# Substitutions in a minibinder against a Rhodobacterales Tat pathway signal sequence domain protein

Target sequence, possibly one domain of the protein: MLTRSLLIGLAGLSLCVPALADEAPHLSIELNTTDSVEAGCRLTFVVEHNLASDLSDLVFETVLFDASGQVDRLTLFDFGSVPPNRPRVRQFEMADLACTDLSRVLFNGVNACSGEGIDAEMCNDLLKVRSRSEVEVLG

Starting binder, 63 residues: NEAIGKILIKLIAEIQRLIDKVANGKGSEETVIQIKRYIKLLAKWIPIYIEVEREERRASGQQ

Predicted complex (target, then binder):
């Protein structure tokens, strides 16, 4: 009886170990939607992280590329304060740039990333980007 | 170099737009913070542009 219970417990522990890998640190930024507006193109991002503390100041230097693949502008995306494990939606309107003229967004580096035990190098290293739109996102 | 020059012109134009917003009474404390950040970004890229222009002139034989 004791040996059977121990064997089941060991098998259960082995199955749980892979699940603990899901706790790996990350900082995720997703371009969710682009919307044509009269002034230009509105970009909607979803930002989420699982770091140990709030990010009080999250700002990226970004490069926008036009439809021909040429650099259009260098700008800052200020995501502001982002609590852990709670997705936030942030929007940026790009003046004088139609959404059809935007091909790519490059997250070129961290301008600011603040939090207890968190620095800019960590934010750069943990960044994962993706796009649900036709606009490519790199970082 | 030409692409960097165009980026700098657009960056200066954005800084001017933000300053005008403050001057017209439509700015906020956040607007001032944005101006400071964009000025730092411009200050980072101006020396890069100047060095690229110097290297291109040297490579082309223009003195």
């Amino acid at each position: 009886m004791l040996t059977r219970s121990l064997l089941i417990g060991l098998a259960g522990l082995s199955l749980c170990v892979p699940a603990l890998a899901d706790e790996a640190p990350h900082l995720s930024i997703e371009l969710n939607t682009t919307d044509s507006v009269e002034a230009g193109c509105r970009l909607t991002f979803v930002v989420e992280h699982n770091l140990a503390s709030d990010l009080s100041d999250l700002v990226f230097e970004t490069v926008l590329f036009d439809a021909s693949g040429q650099v259009d502008r260098l700008t800052l995306f200020d995501f502001g304060s982002v609590p852990p494990n709670r997705p936030r939606v942030r929007q940026f309107e790009m003046a004088d740039l139609a959404c059809t003229d935007l091909s790519r967004v490059l997250f070129n580096g961290v301008n600011a990333c603040s939090g207890e035990g968190i620095d800019a190098e960590m934010c750069n290293d943990l960044l994962k980007v993706r796009s649900r739109s036709e606009v490519e996102v790199l970082g | 170099n030409e692409a960097i020059g165009k980026i700098l012109i657009k960056l200066i134009a954005e800084i001017q737009r933000l300053i005008d917003k403050v001057a017209n009474g439509k700015g906020s404390e956040e607007t001032v913070i944005q101006i400071k950040r964009y000025i730092k970004l411009l200050a980072k890229w101006i020396p890069i542009y100047i060095e690229v222009e110097r290297e291109e002139r040297r490579a082309s034989g223009q003195q």

The site on this Tat pathway signal sequence domain protein is mostly strand surface. Target V59, L74 and L76 offer hydrophobic side chains, with T75 alongside and the acids D57, E61, D72 and D78 around them. Binder helix 1 lies by target V71 to L74, while helix 2 covers L74 to D78 and reaches D57 and E61.

All structures and outcomes here come from a structural model, so treat them as plausible predictions that have not been measured. Each round compares a variant with the current lead, initially the starting binder.

## Helix 2 and its neighbors on helix 1

Round 1 is L11K/R37A. Binder L11 only grazes target L74, while binder R37 forms salt bridges with target D57 and D78 and rests against L76. The variant shows a large loss in predicted affinity, and the model cannot place it reliably. Losing the salt bridges and putting a charge near a leucine could both hurt, but this pair cannot separate the effects.

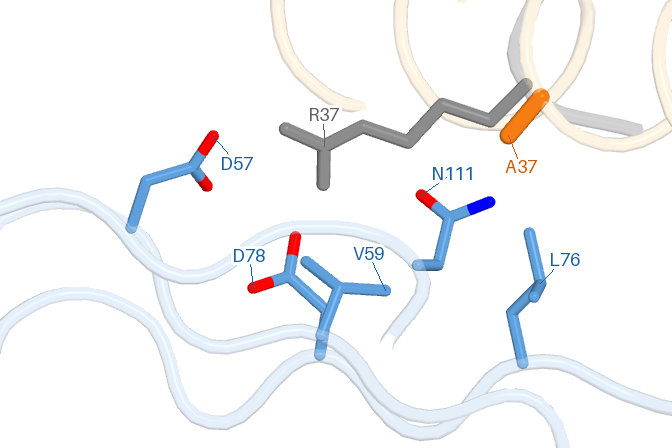
R37A laid onto the earlier design's pose, with the old side chain gray, the new one orange, and target D57, V59, L76, D78 and N111 blue. Only one of the repeated predictions is pictured each time, with dashes for its possible hydrogen bonds; a bond that most other predictions lack is treated as absent in the text.

Round 2 changes that acid-pairing arginine alone, with R37Y. According to the prediction, this variant binds far worse than the current lead. No dependable pose emerges. Tyrosine offers bulk and a hydroxyl, which presumably cannot replace a long, positive side chain beside the aspartates.

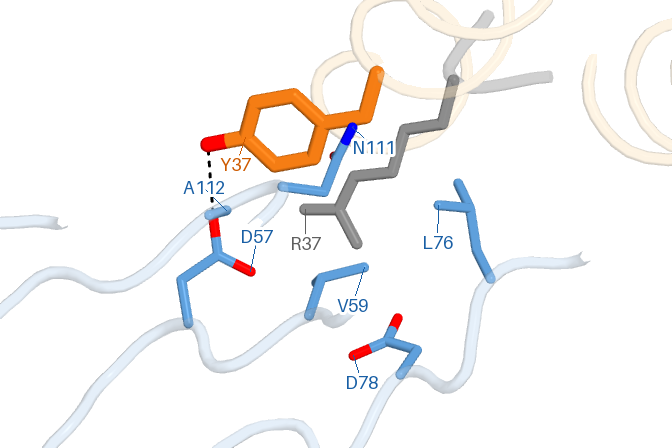
R37Y near target D57, V59, L76, D78, N111 and A112.

Round 3 is L11E, at the binder leucine that brushes target L74. It is predicted to be strongly unfavorable for binding, and the placement is uncertain. Such a light contact hardly explains the result. A charge here may disturb the binder's own helix packing, which would also fit the earlier lysine variant.

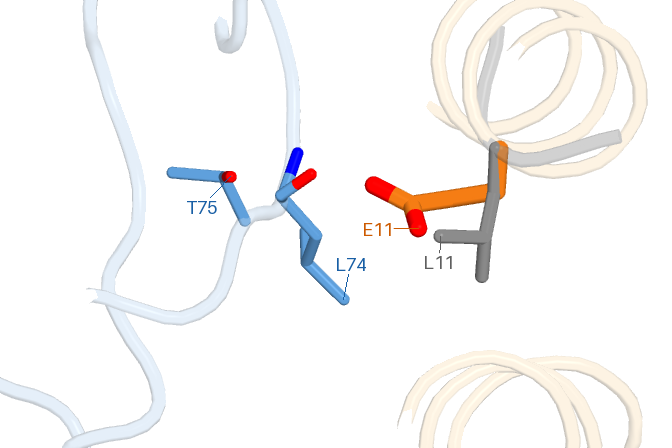
L11E beside target L74 and T75.

Round 4 tries Q16I, where the binder glutamine has no lasting contact with the target. With it introduced, computed affinity holds about steady. Isoleucine does not engage the target either, which likely explains the indifference, and it is not carried forward.

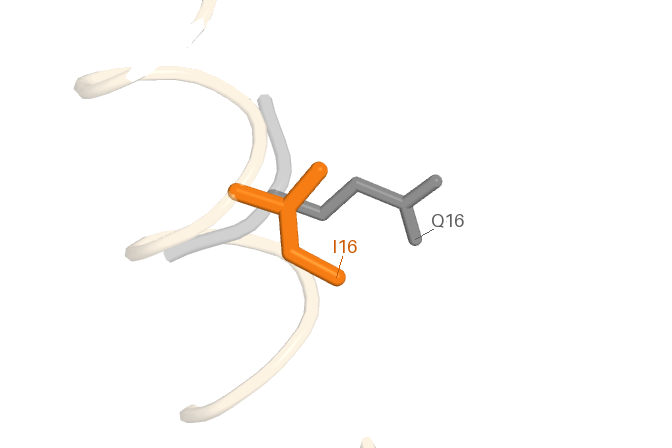
Q16I, with no target residue close enough to draw.

Round 5 is L41F, replacing a binder leucine nestled against target E61, L74 and L76. Modelled affinity turns out far lower. The variant has no convincing docked arrangement, perhaps because a rigid ring is too large for the space that leucine fills.

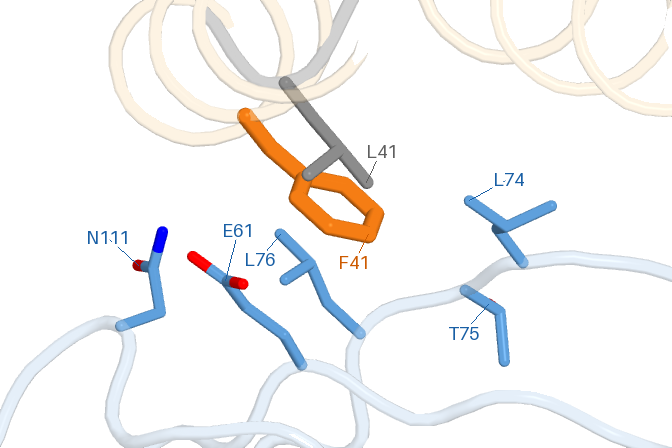
L41F among target E61, L74, T75, L76 and N111.

Round 6, R37I, returns to the arginine that contacts target D57, D78 and L76. The model reports severely impaired binding and gives no trustworthy pose. Isoleucine could in principle suit L76, so hydrophobicity alone seems a poor exchange for arginine's charge and reach.

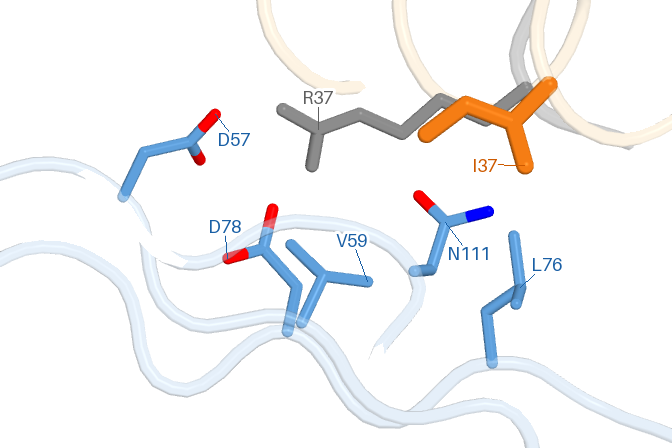
R37I laid onto the earlier pose, with target D57, V59, L76, D78 and N111.

Round 7 is R37A/K44I, changing the same arginine and the binder lysine that pairs with target E61. The result is a steep loss in predicted affinity, with no well-defined complex. Removing positive charges that face target acids is the likely cause, though the share belonging to K44I is unknown.

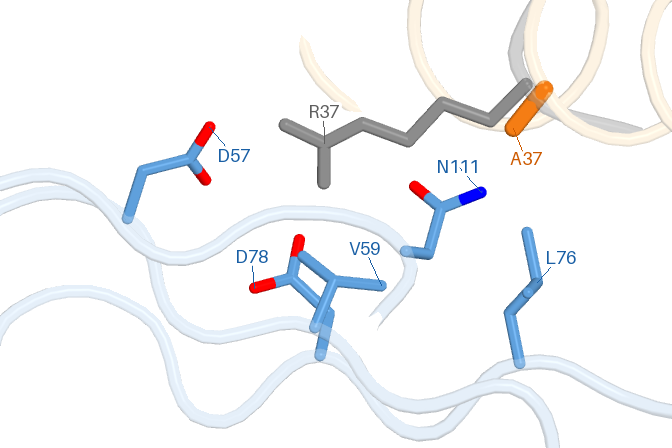
R37A laid onto the earlier pose, near target D57, V59, L76, D78 and N111.

Round 8 is I7W/R37K. Binder I7 lies against target V71, R73 and L74, and binder R37 bridges to the aspartates. The prediction has this variant binding worse than the current lead, again without a secure placement. The drop is milder than for the other R37 variants, possibly because lysine keeps the charge, but either substitution could be responsible for it.

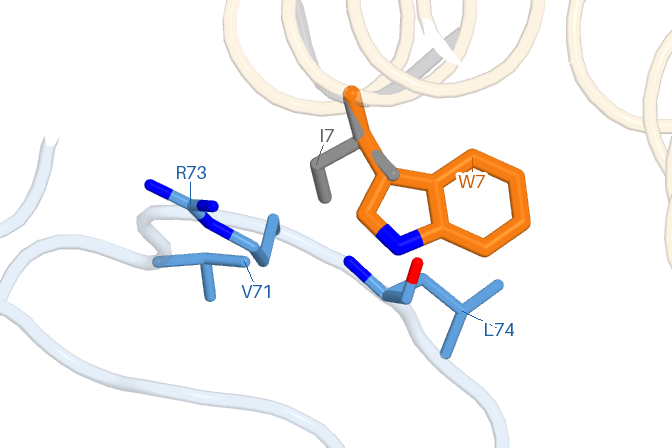
I7W laid onto the earlier pose, beside target V71, R73 and L74.

Round 9 is Y38V. Binder Y38 covers target T75 and L76, hydrogen bonding to T75 and to the L76 backbone. The substitution is computed to be highly unfavorable for binding, and the pose is unresolved. A short, branched, nonpolar side chain may neither reach the strand well nor suit its polar groups. The starting binder remains the current lead.

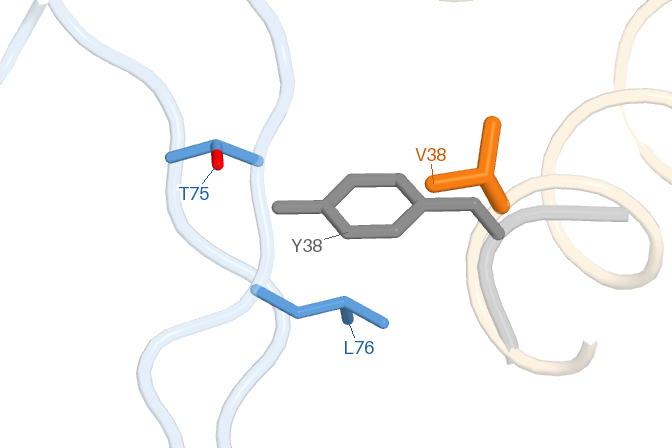
Y38V laid onto the earlier pose, with target T75 and L76.

## Helix 1 against target V71 to L74

Round 10 is I7A, at the isoleucine touching target V71, R73 and L74. With alanine introduced, predicted affinity rises sharply, and this variant becomes the current lead.

Binder A7 touches only target R73, but binder A3 now meets target Q70 and V71, and binder L41 picks up target T75. Binder Y38 gives up its hydrogen bond to the target L76 backbone. The likely reading is that isoleucine props the helix away, while alanine lets it settle closer. A side chain can make contacts and still be in the way.

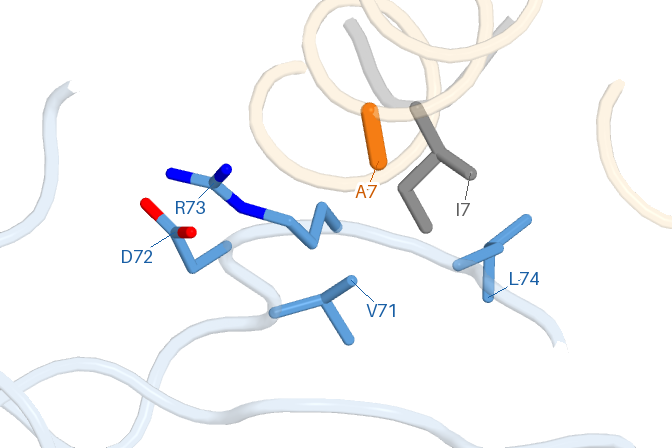
I7A facing target V71, D72, R73 and L74.

## The acidic patch at target D57 and D78

Round 11 adds E30R/Q34M. Binder E30 sits near the like-charged target D78, and binder Q34 makes no persistent contact. Predicted affinity turns out higher, so both substitutions join I7A in the current lead.

Binder R30 forms salt bridges with target D57 and D78, and binder M34 lies across target V59, L76 and D78. Binder Y38 regains its backbone hydrogen bond, while binder R37 and K44 lose packing against target V59 and E61, respectively. Turning repulsion into attraction and covering hydrophobic surface both make chemical sense, but this round cannot divide the credit.

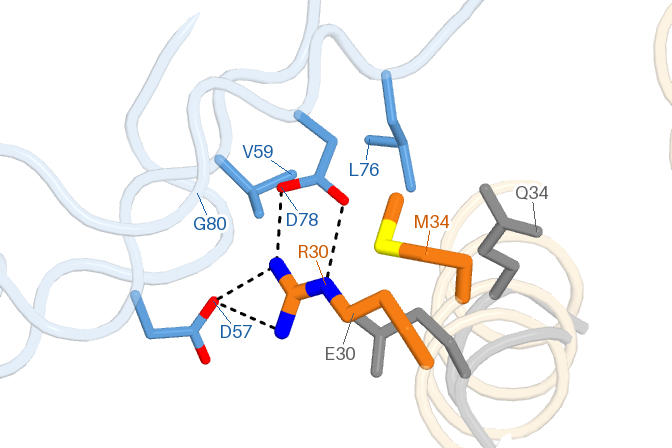
E30R/Q34M with target D57, V59, L76, D78 and G80.

## The L74 to L76 strand and its flanks

Round 12 is L11F/Y38W. Binder L11 skims target L74, and binder Y38 supplies packing and hydrogen bonds at target T75 and L76. The model gives greatly impaired binding.

Binder F11 now presses on target L74, and binder K10 on target R73. W38 keeps the tyrosine's packing without its hydrogen bonds, and binder L41 loses target L74 and T75. The larger rings may lift helix 2 off the strand, though neither is tested alone.

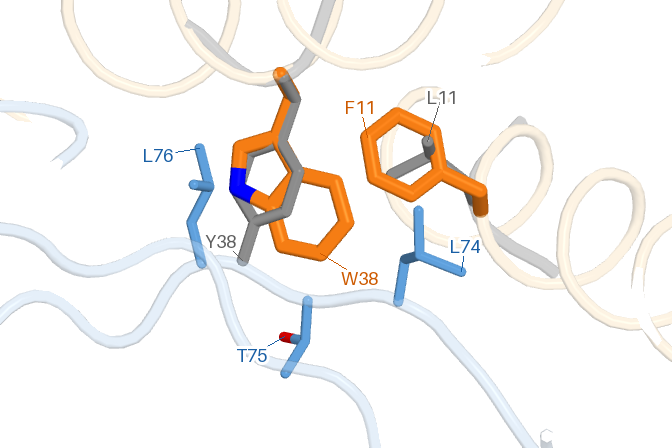
L11F/Y38W against target L74, T75 and L76.

Round 13 is A7Y/M34K. Binder A7 touches target R73, and binder M34 spans target V59, L76 and D78. This variant takes a large loss in predicted affinity and cannot be positioned with confidence. Tyrosine probably brings back crowding at position 7, and lysine puts a charge over partly hydrophobic surface. Either could account for the drop.

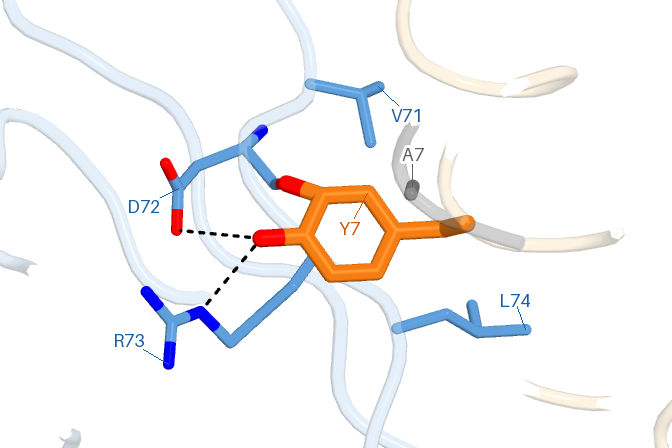
A7Y beside target V71, D72, R73 and L74.

Round 14 is R30K/W45A. Binder R30 pairs with target D57 and D78, while binder W45 hydrogen bonds to target E61 and leans on L74. By the prediction, the variant binds far worse than the current lead.

K30 bridges only to D78, and A45 scarcely reaches L74. Binder M34 also loses target V59, and binder Y38 its backbone hydrogen bond. Removing the indole plausibly loosens this end of helix 2, although lysine's shorter reach may contribute.

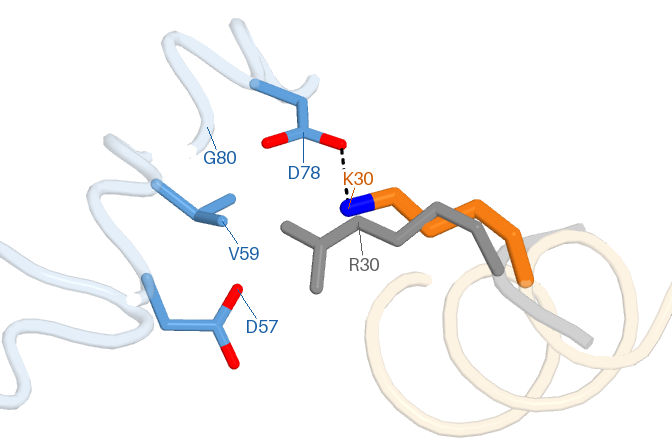
R30K near target D57, V59, D78 and G80.

Round 15 is R30G alone, at the arginine bridging target D57 and D78. It is predicted to be unfavorable for binding. Glycine makes no stable target contact, and binder M34 again slips off target V59. This supports a contribution from the R30 salt bridges, though glycine may also weaken the helix. Since removing the whole side chain costs less than R30K/W45A, W45A probably matters in that pair.

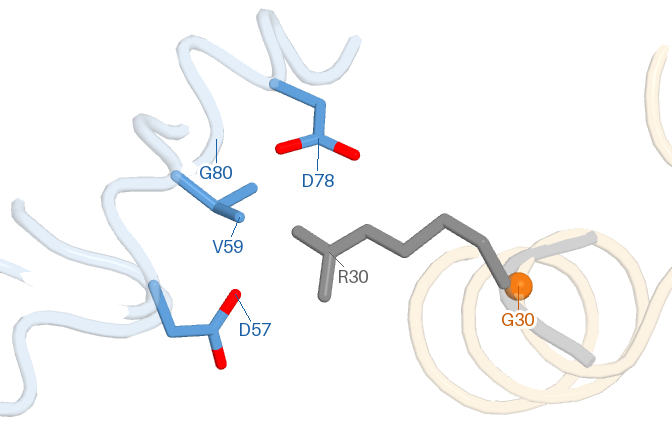
R30G near target D57, V59, D78 and G80.

Round 16 is I4L/Y38N. Binder I4 has no consistent target contact, and binder Y38 sits on target T75 and L76 with its hydrogen bonds. Computed affinity turns out essentially unchanged, so the current lead stays.

Binder L4 just brushes target L74, N38 retains contact with target L76, and binder L41 loses target L74 and T75. These contacts do not explain the parity. Asparagine may suit the strand better than valine or tryptophan, or I4L and the substitutions already carried may compensate.

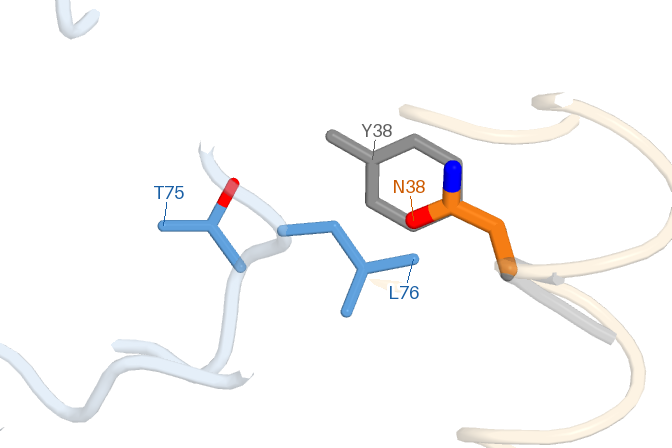
Y38N beside target T75 and L76.

## The whole interface

The best design in the series is I7A/E30R/Q34M, predicted to bind far better than the start and with a confidently modelled interface.

Its sequence: NEAIGKALIKLIAEIQRLIDKVANGKGSERTVIMIKRYIKLLAKWIPIYIEVEREERRASGQQ

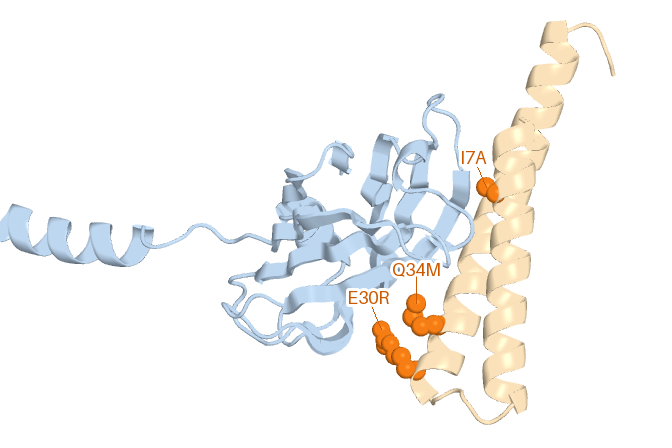
The final complex, with the target pale blue, the binder pale orange and side chains that differ from the start as orange spheres.

The predictions favor a helix 2 with a hydrophobic middle and positive charges on either side. Binder R30 pairs with target D57 and D78, binder R37 with target D57, and binder K44 with target E61, although K44 is never tested alone. Binder M34, L41 and W45 cover the surface formed by target V59, L74 and L76. Tyrosine at binder position 38 adds hydrogen bonds to the strand, with asparagine tolerated alongside I4L. On helix 1, they favor a small residue at position 7, which appears to let binder A3 approach the target's Q70 and V71 loop while binder K10 pairs with target D72.

By the same predictions, avoid uncharged replacements for binder R37, glycine at 30, phenylalanine at 41, valine at 38 and bulk at 7. A charge at 11, an acid at 30, a truncated W45 and enlarging 11 and 38 together also look unfavorable.